Scientist: A proline juts from a loop of our target, insect odorant-binding protein A10/ejaculatory bulb-specific protein 3 from Cinara cedri, toward a nanobody binder.

The target is: MNSSIALALFCLLSMHFGCPTAKPATDNDEEIKDVKEYLKRFDNLDVDQILSSDRLLDSHIKCYLNTAPCIPIARDLKRALPIVASNGCKDCNDIQIKNIKKALAYVKTKRAPEWTQMVALYDPTGTNLSKFLTD

The starting nanobody is: QVQLQESGGGLVQAGGSLRLSCVASGRTSGINVMVWFRQAPGKERKFVAAISPVRTYYAESVKGRFTISRDNAKNTVHLQMNSLKPEDTAVYYCHSRDTKRYLEYWGKGTQVTVSS

Co-folded model of the target and the binder:
């Protein structure tokens, strides 16, 4: 099949089912092979800035709950949620753990309905994220 | 990679029932949570139900009417929707995460329309 015809057909089909350019640039298809290296991108994250702004926190929470598009930093943090929930974030450093504890406590306290949905999505046993709240 | 394909949508009268299916194919070994979302026209996408190896979760708006279930042998999740209301009209999306590779996947959606 000639490349020009195949490309034209692909774009037409994509317009009915979503073009490949509609494939989210914010959705990482690339697997995380080195969890510690991935988490380093959050070493300079200002968690207090996020939590203190209702607008910014709403944007992050909607991204994590899959109810609105993600800004780039929220998309990256969303990918980290299963890591945090999987083993007490064994690969996190002390600063990251402190930030995780602060953020989770705030969301559970101030956004309880959203907290329940986050647990359903990212902590299906209900036993992993809560460990950051009692330690 | 993982592909998710929904089926079972359609037009149904209020009070009726539909059964949605989502089949996961490809490299599914890391898939342990399957989720249904829905999006009504002009509305934000909303959580409907989730199933893990140990429990199920439901949005309050569907509790008692919808049942999520899983056939691990076929890598398939189902959503049994009973007592359907016009408010349930939406595109229903299947969603999953690979917990080994930290990737997420979405199906293309299936339309459910509940008339009057």
């Amino acid at each position: 099949m000639n490349s020009s015809i195949a490309l034209a057909l692909f774009c037409l089909l994509s317009m009915h089912f979503g073009c490949p350019t509609a494939k989210p640039a914010t959705d990482n298809d690339e697997e995380i092979k080195d969890v510690k290296e991935y988490l380093k991108r959050f070493d300079n994250l200002d968690v207090d800035q996020i939590l203190s702004s209702d607008r910014l926190l709403d944007s992050h929470i909607k991204c994590y709950l899959n109810t609105a598009p993600c800004i780039p930093i929220a998309r990256d943090l969303k990918r980290a949620l299963p890591i945090v929930a999987s083993n007490g974030c064994k690969d996190c450093n002390d600063i990251q753990i402190k930030n995780i504890k602060k953020a989770l406590a705030y969301v559970k306290t101030k956004r309880a309905p959203e907290w329940t949905q986050m647990v359903a999505l990212y902590d299906p046993t209900g036993t992993n994220l809560s460990k950051f709240l009692t330690d | 990679q993982v592909q998710l394909q929904e089926s079972g949508g359609g037009l149904v009268q209020a009070g009726g029932s539909l059964r949605l299916s989502c089949v996961a194919s490809g490299r599914t070994s890391g898939i342990n949570v399957m989720v249904w979302f829905r999006q009504a026209p002009g509305k934000e996408r909303k959580f409907v139900a989730a199933i893990s190896p140990v429990r199920t979760y439901y949005a309050e708006s569907v509790k008692g009417r919808f049942t999520i279930s899983r056939d691990n042998a076929k890598n398939t999740v189902h959503l049994q929707m009973n007592s359907l209301k016009p408010e349930d009209t939406a595109v229903y999306y299947c969603h999953s995460r690979d917990t080994k590779r930290y990737l997420e996947y979405w199906g293309k959606g299936t339309q459910v329309t509940v008339s009057s």

Colleague: That proline is P124, with the target's helical A120, L121 and Y122 nearby. Numbering is sequential along each chain, without an antibody scheme. Every structure and binding effect here is computed, not measured.

Scientist: The binder's V35, in CDR1, rests against target L121. What does V35R do?

Colleague: It is predicted to impair binding severely, and no reliable complex emerges. A long, charged side chain probably cannot fit against that leucine.

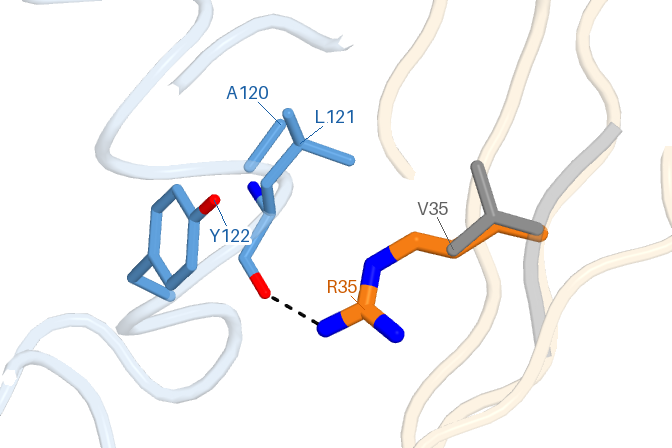
V35R near target A120, L121 and Y122, with the old side chain gray, the new orange and the target blue. Dashes in these pictures mark polar contacts in a single prediction; the text counts only contacts that most of the models share.

Scientist: And Y102F in CDR3? The tyrosine meets target I32, V35, P82 and I83, with a backbone hydrogen bond to R79.

Colleague: This swap is predicted to boost binding greatly, making it the running best. Phenylalanine lies against target P82, I83 and S86. The largely nonpolar patch may suit it, though contacts also shift elsewhere.

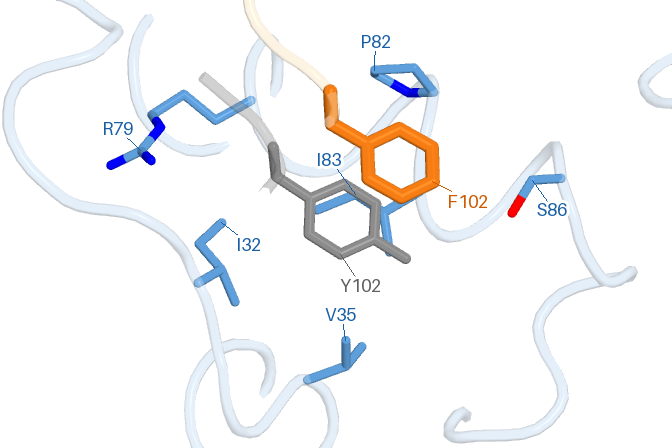
Y102F with target I32, P82, I83 and S86.

Scientist: Its neighbor L103 leans on target N28. What about L103V?

Colleague: That is expected to reduce affinity, so leucine stays. Valine only grazes target N28 and D29, so lost reach may matter in this design.

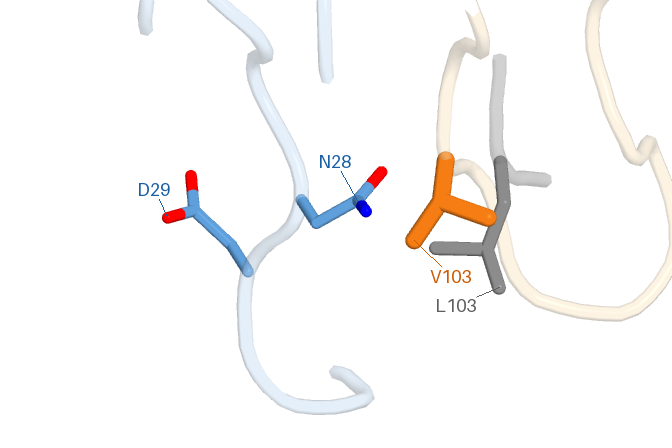
L103V with target N28 and D29.

Scientist: In CDR2, S52 touches target P124 and hydrogen-bonds to its backbone. How does S52M fare?

Colleague: It is predicted to diminish binding sharply. Methionine contacts target A120 and P124 but loses the hydrogen bond, suggesting that a small hydroxyl side chain fits better.

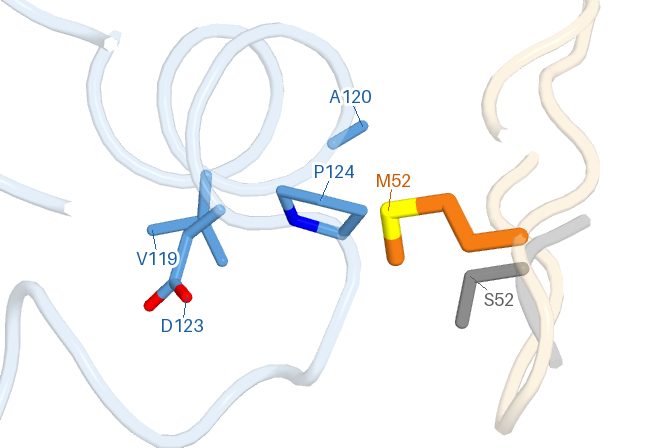
S52M with target A120 and P124.

Scientist: CDR3's E104 forms a salt bridge with target K78 and a backbone hydrogen bond to N28, but sits near negatively charged D27. And E104I?

Colleague: This mutant is expected to reduce affinity greatly and has no dependable placement. Losing the salt bridge probably outweighs any relief from repulsion.

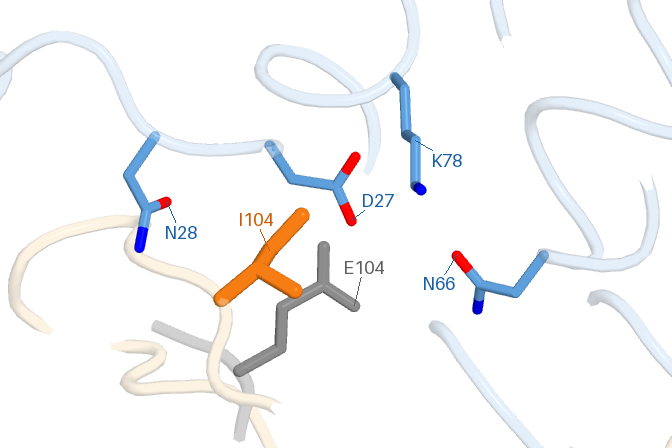
E104I with target D27, N28 and K78.

Scientist: What of S52E, R97F and L103Q together? S52 bonds to target P124 and L103 touches N28, while CDR3's R97 contacts L121 and Y122 and hydrogen-bonds to the L121 backbone.

Colleague: They are predicted to impair binding badly, leaving the pose uncertain. Enlarging position 52 again is suspect, but no swap can be singled out.

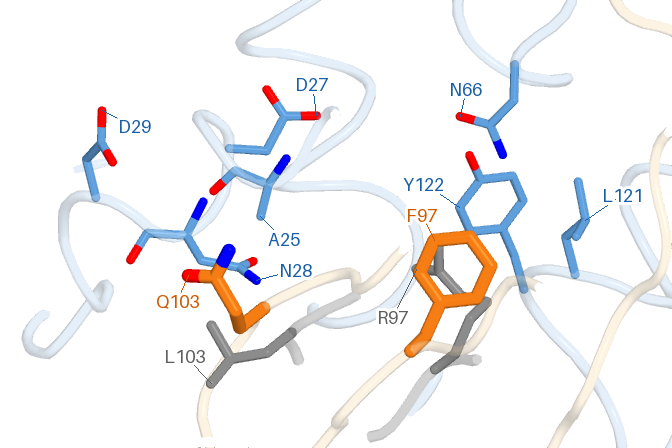
R97F and L103Q, laid onto the earlier design's pose, with target N28, L121 and Y122.

Scientist: Next come N32Y, P53T and T99F, one in each CDR. N32 and P53 lack steady contacts, and T99 just brushes target P124.

Colleague: Together they are predicted to improve binding, and all join the running best. F99 lies against target P82, Y122 and P124, while Y32 grazes P124 and T53 grazes T125. The ring at 99 plausibly fills nonpolar space, though the credit cannot be divided.

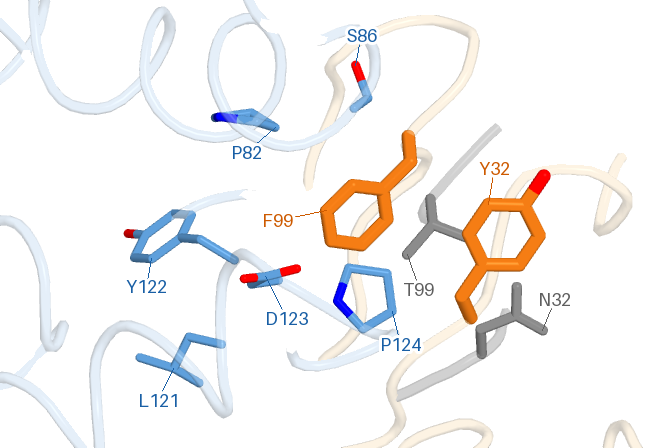
T99F and N32Y with target P82, Y122 and P124.

Scientist: L103 now touches target N28 and E31. What does L103V do here?

Colleague: Predicted binding is about unchanged, and leucine stays. Valine makes no lasting contact, so leucine's reach seems to matter only in some backgrounds.

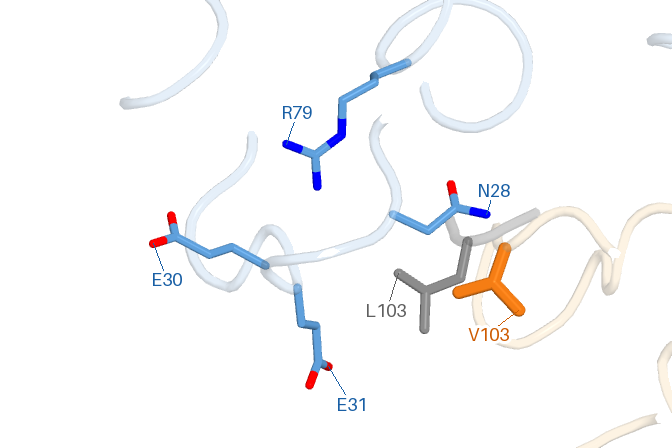
L103V with target N28 and E31.

Scientist: How about Y57L, F99L and F102H? CDR2's Y57 meets target T116 and A120, F99 meets P82, Y122 and P124, and F102 meets P82 and I83.

Colleague: The combination is predicted to diminish binding heavily. L57 keeps both partners, but L99 loses target Y122 and H102 loses P82. Poorer coverage of the nonpolar surface is a likely, collective cause.

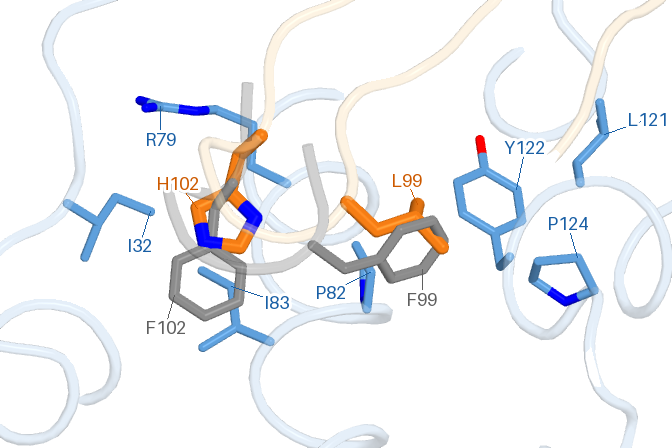
F102H and F99L with target P82, I83, Y122 and P124.

Scientist: And Y57P alone, replacing the ring against target T116 and A120?

Colleague: Affinity is expected to hold roughly steady, and tyrosine is kept. Proline only skims those residues, so the ring appears dispensable.

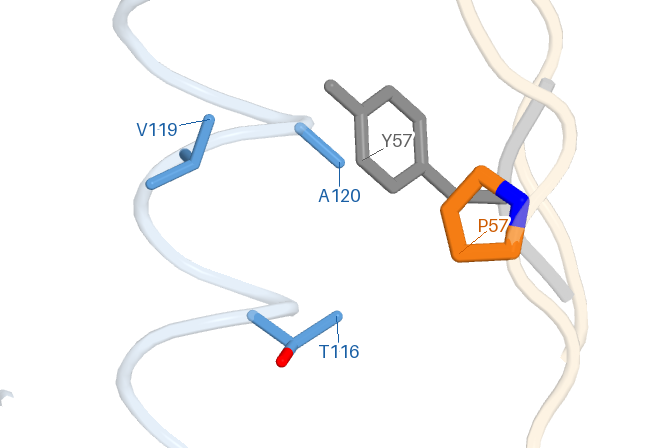
Y57P with target T116 and A120.

Scientist: The binder's Y32 has only a glancing contact with target P124. What about Y32V?

Colleague: Little change in binding is predicted, so Y32 remains. Valine is just as distant, suggesting that this position contributes little here.

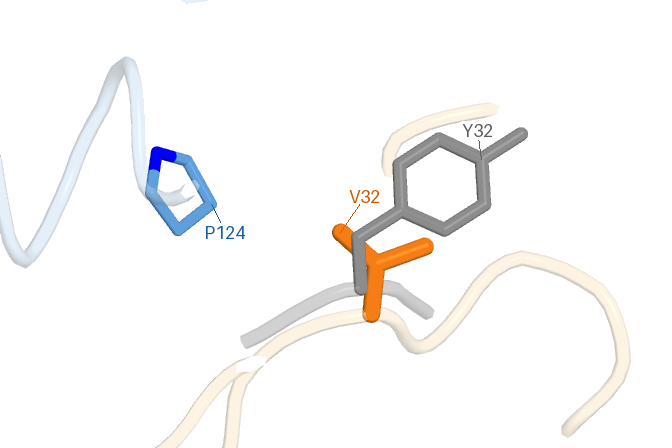
Y32V with target P124.

Scientist: F99 sits among target P82, Y122 and P124. What does F99Y do?

Colleague: It is predicted to impair binding strongly. Tyrosine keeps target P82 and hydrogen-bonds to the L121 backbone, but loses Y122 and P124. Accommodating the hydroxyl may pull the ring out of place.

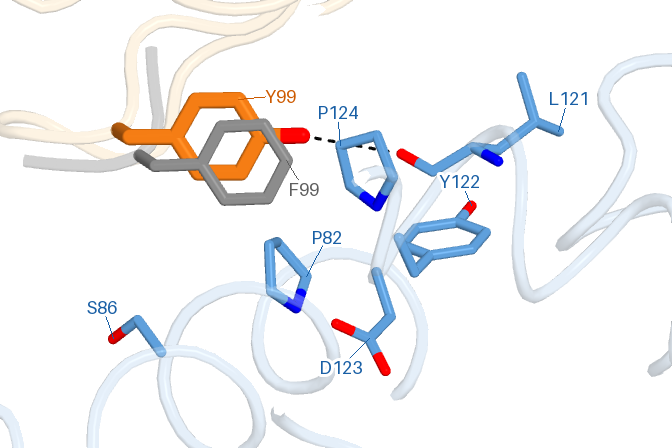
F99Y with target P82, L121, Y122 and P124.

Scientist: R97 now touches target P82 and Y122, and hydrogen-bonds to the latter. How does R97W fare?

Colleague: This swap is expected to enhance affinity greatly and gives the new running best. Tryptophan spreads across target K78, R79, P82 and Y122. Its broad ring probably covers more surface while removing a positive charge near two basic residues.

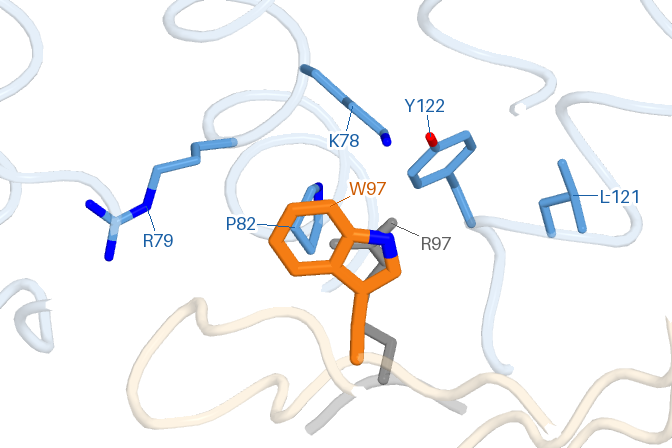
R97W with target K78, R79, P82 and Y122.

Scientist: CDR2's R55 touches target G126 and hydrogen-bonds to its backbone. And R55S?

Colleague: The mutant is predicted to leave binding much the same, and arginine stays. Serine has no stable contact, so that bond seems to add little.

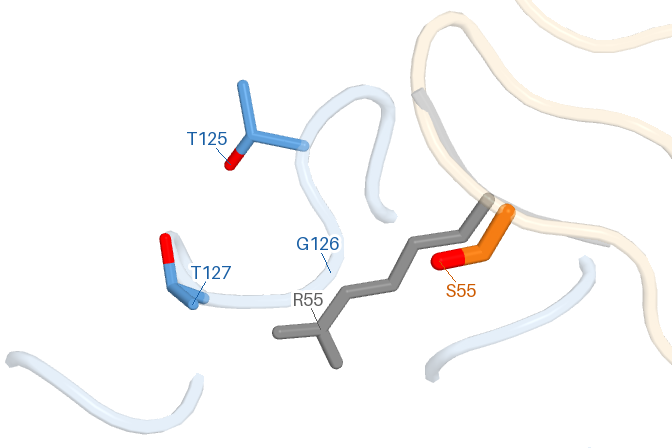
R55S with target T125, G126 and T127.

Scientist: In CDR1, V33 lightly brushes target A120, L121, D123 and P124. What about V33Y?

Colleague: It is predicted to diminish binding substantially. Tyrosine contacts target L121 and P124 and bonds to the L121 backbone, but binder Y32 loses P124, and binder F47 and A50 lose A120. Its bulk may push those neighbors away.

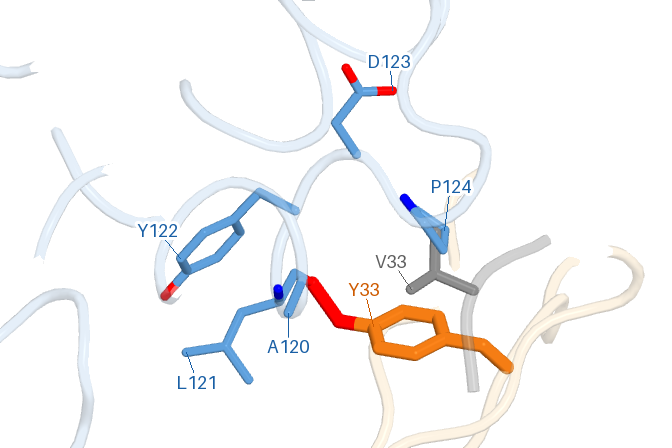
V33Y with target A120, L121 and P124.

Scientist: F102 now meets target I32, V35, P82 and I83, with a backbone hydrogen bond to R79. What happens with F102Y?

Colleague: Expected affinity hardly moves, and phenylalanine is retained. Tyrosine keeps all those contacts. The earlier preference for phenylalanine apparently depends on the background, and the contacts don't explain why.

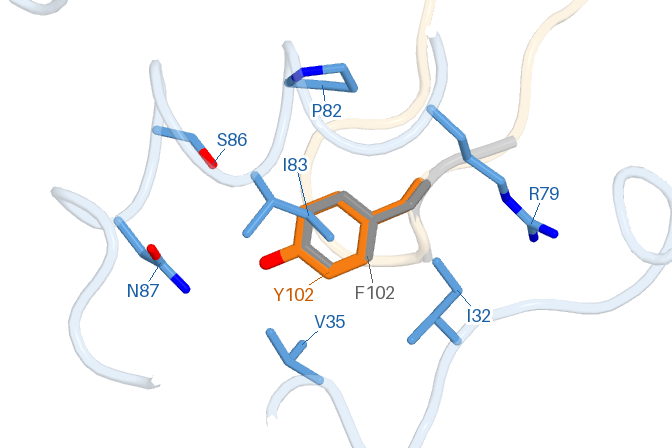
F102Y with target I32, V35, R79, P82 and I83.

Scientist: And Y32E, T53S and F102H together? Y32 rests on target P124, T53 hydrogen-bonds to its backbone, and F102 covers the patch you just discussed.

Colleague: They are expected to reduce affinity sharply. E32 only grazes target P124, S53 loses steady contact, and H102 loses target V35 and P82. Both mutants containing F102H fare poorly, but neither isolates it.

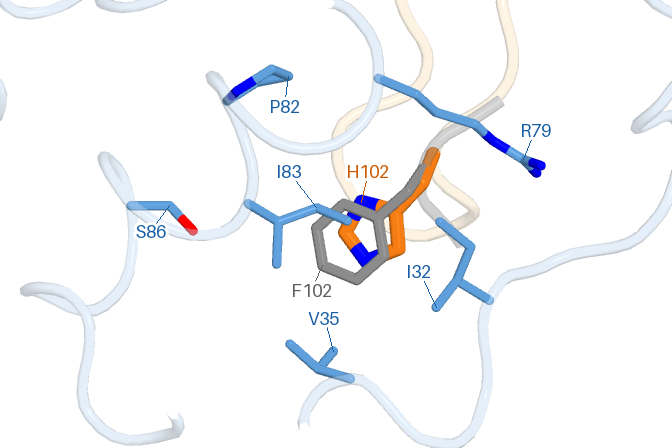
F102H with target I32, V35, P82 and I83.

Scientist: Which design comes out best overall?

Colleague: The one carrying N32Y, P53T, R97W, T99F and Y102F. It is predicted to bind far better than the start, with a confidently modelled interface.

Its sequence is: QVQLQESGGGLVQAGGSLRLSCVASGRTSGIYVMVWFRQAPGKERKFVAAISTVRTYYAESVKGRFTISRDNAKNTVHLQMNSLKPEDTAVYYCHSWDFKRFLEYWGKGTQVTVSS

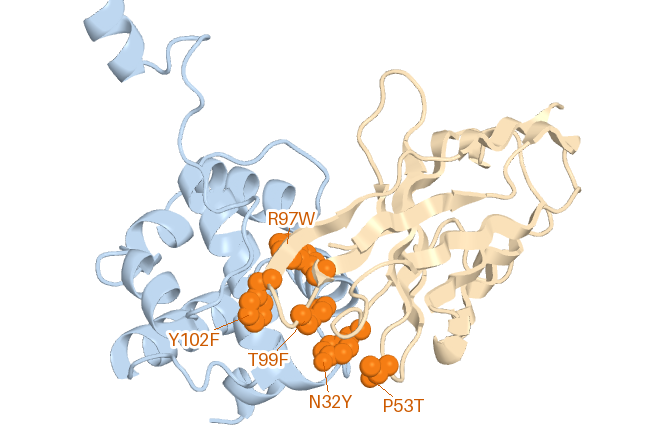
The final complex, with the target pale blue, the binder pale orange and the changed side chains as orange spheres.

Scientist: So what does this target want from a binder?

Colleague: The predictions favor CDR3 aromatics around target P82: tryptophan at 97 reaching K78, R79 and Y122, phenylalanine at 99 between Y122 and P124, and phenylalanine or, in the final background, tyrosine at 102 against I83. They also favor a small serine at binder 52 bonding to the target P124 backbone, valine at 35 against target L121, and glutamate at 104 paired with target K78.

Binder positions 32, 55 and 57 each tolerate the single swap tried, while 103 depends on context. The predictions argue against bulk at 33 or 52, arginine at 35, a hydroxyl on the ring at 99, and replacing the acid at 104 with a nonpolar side chain.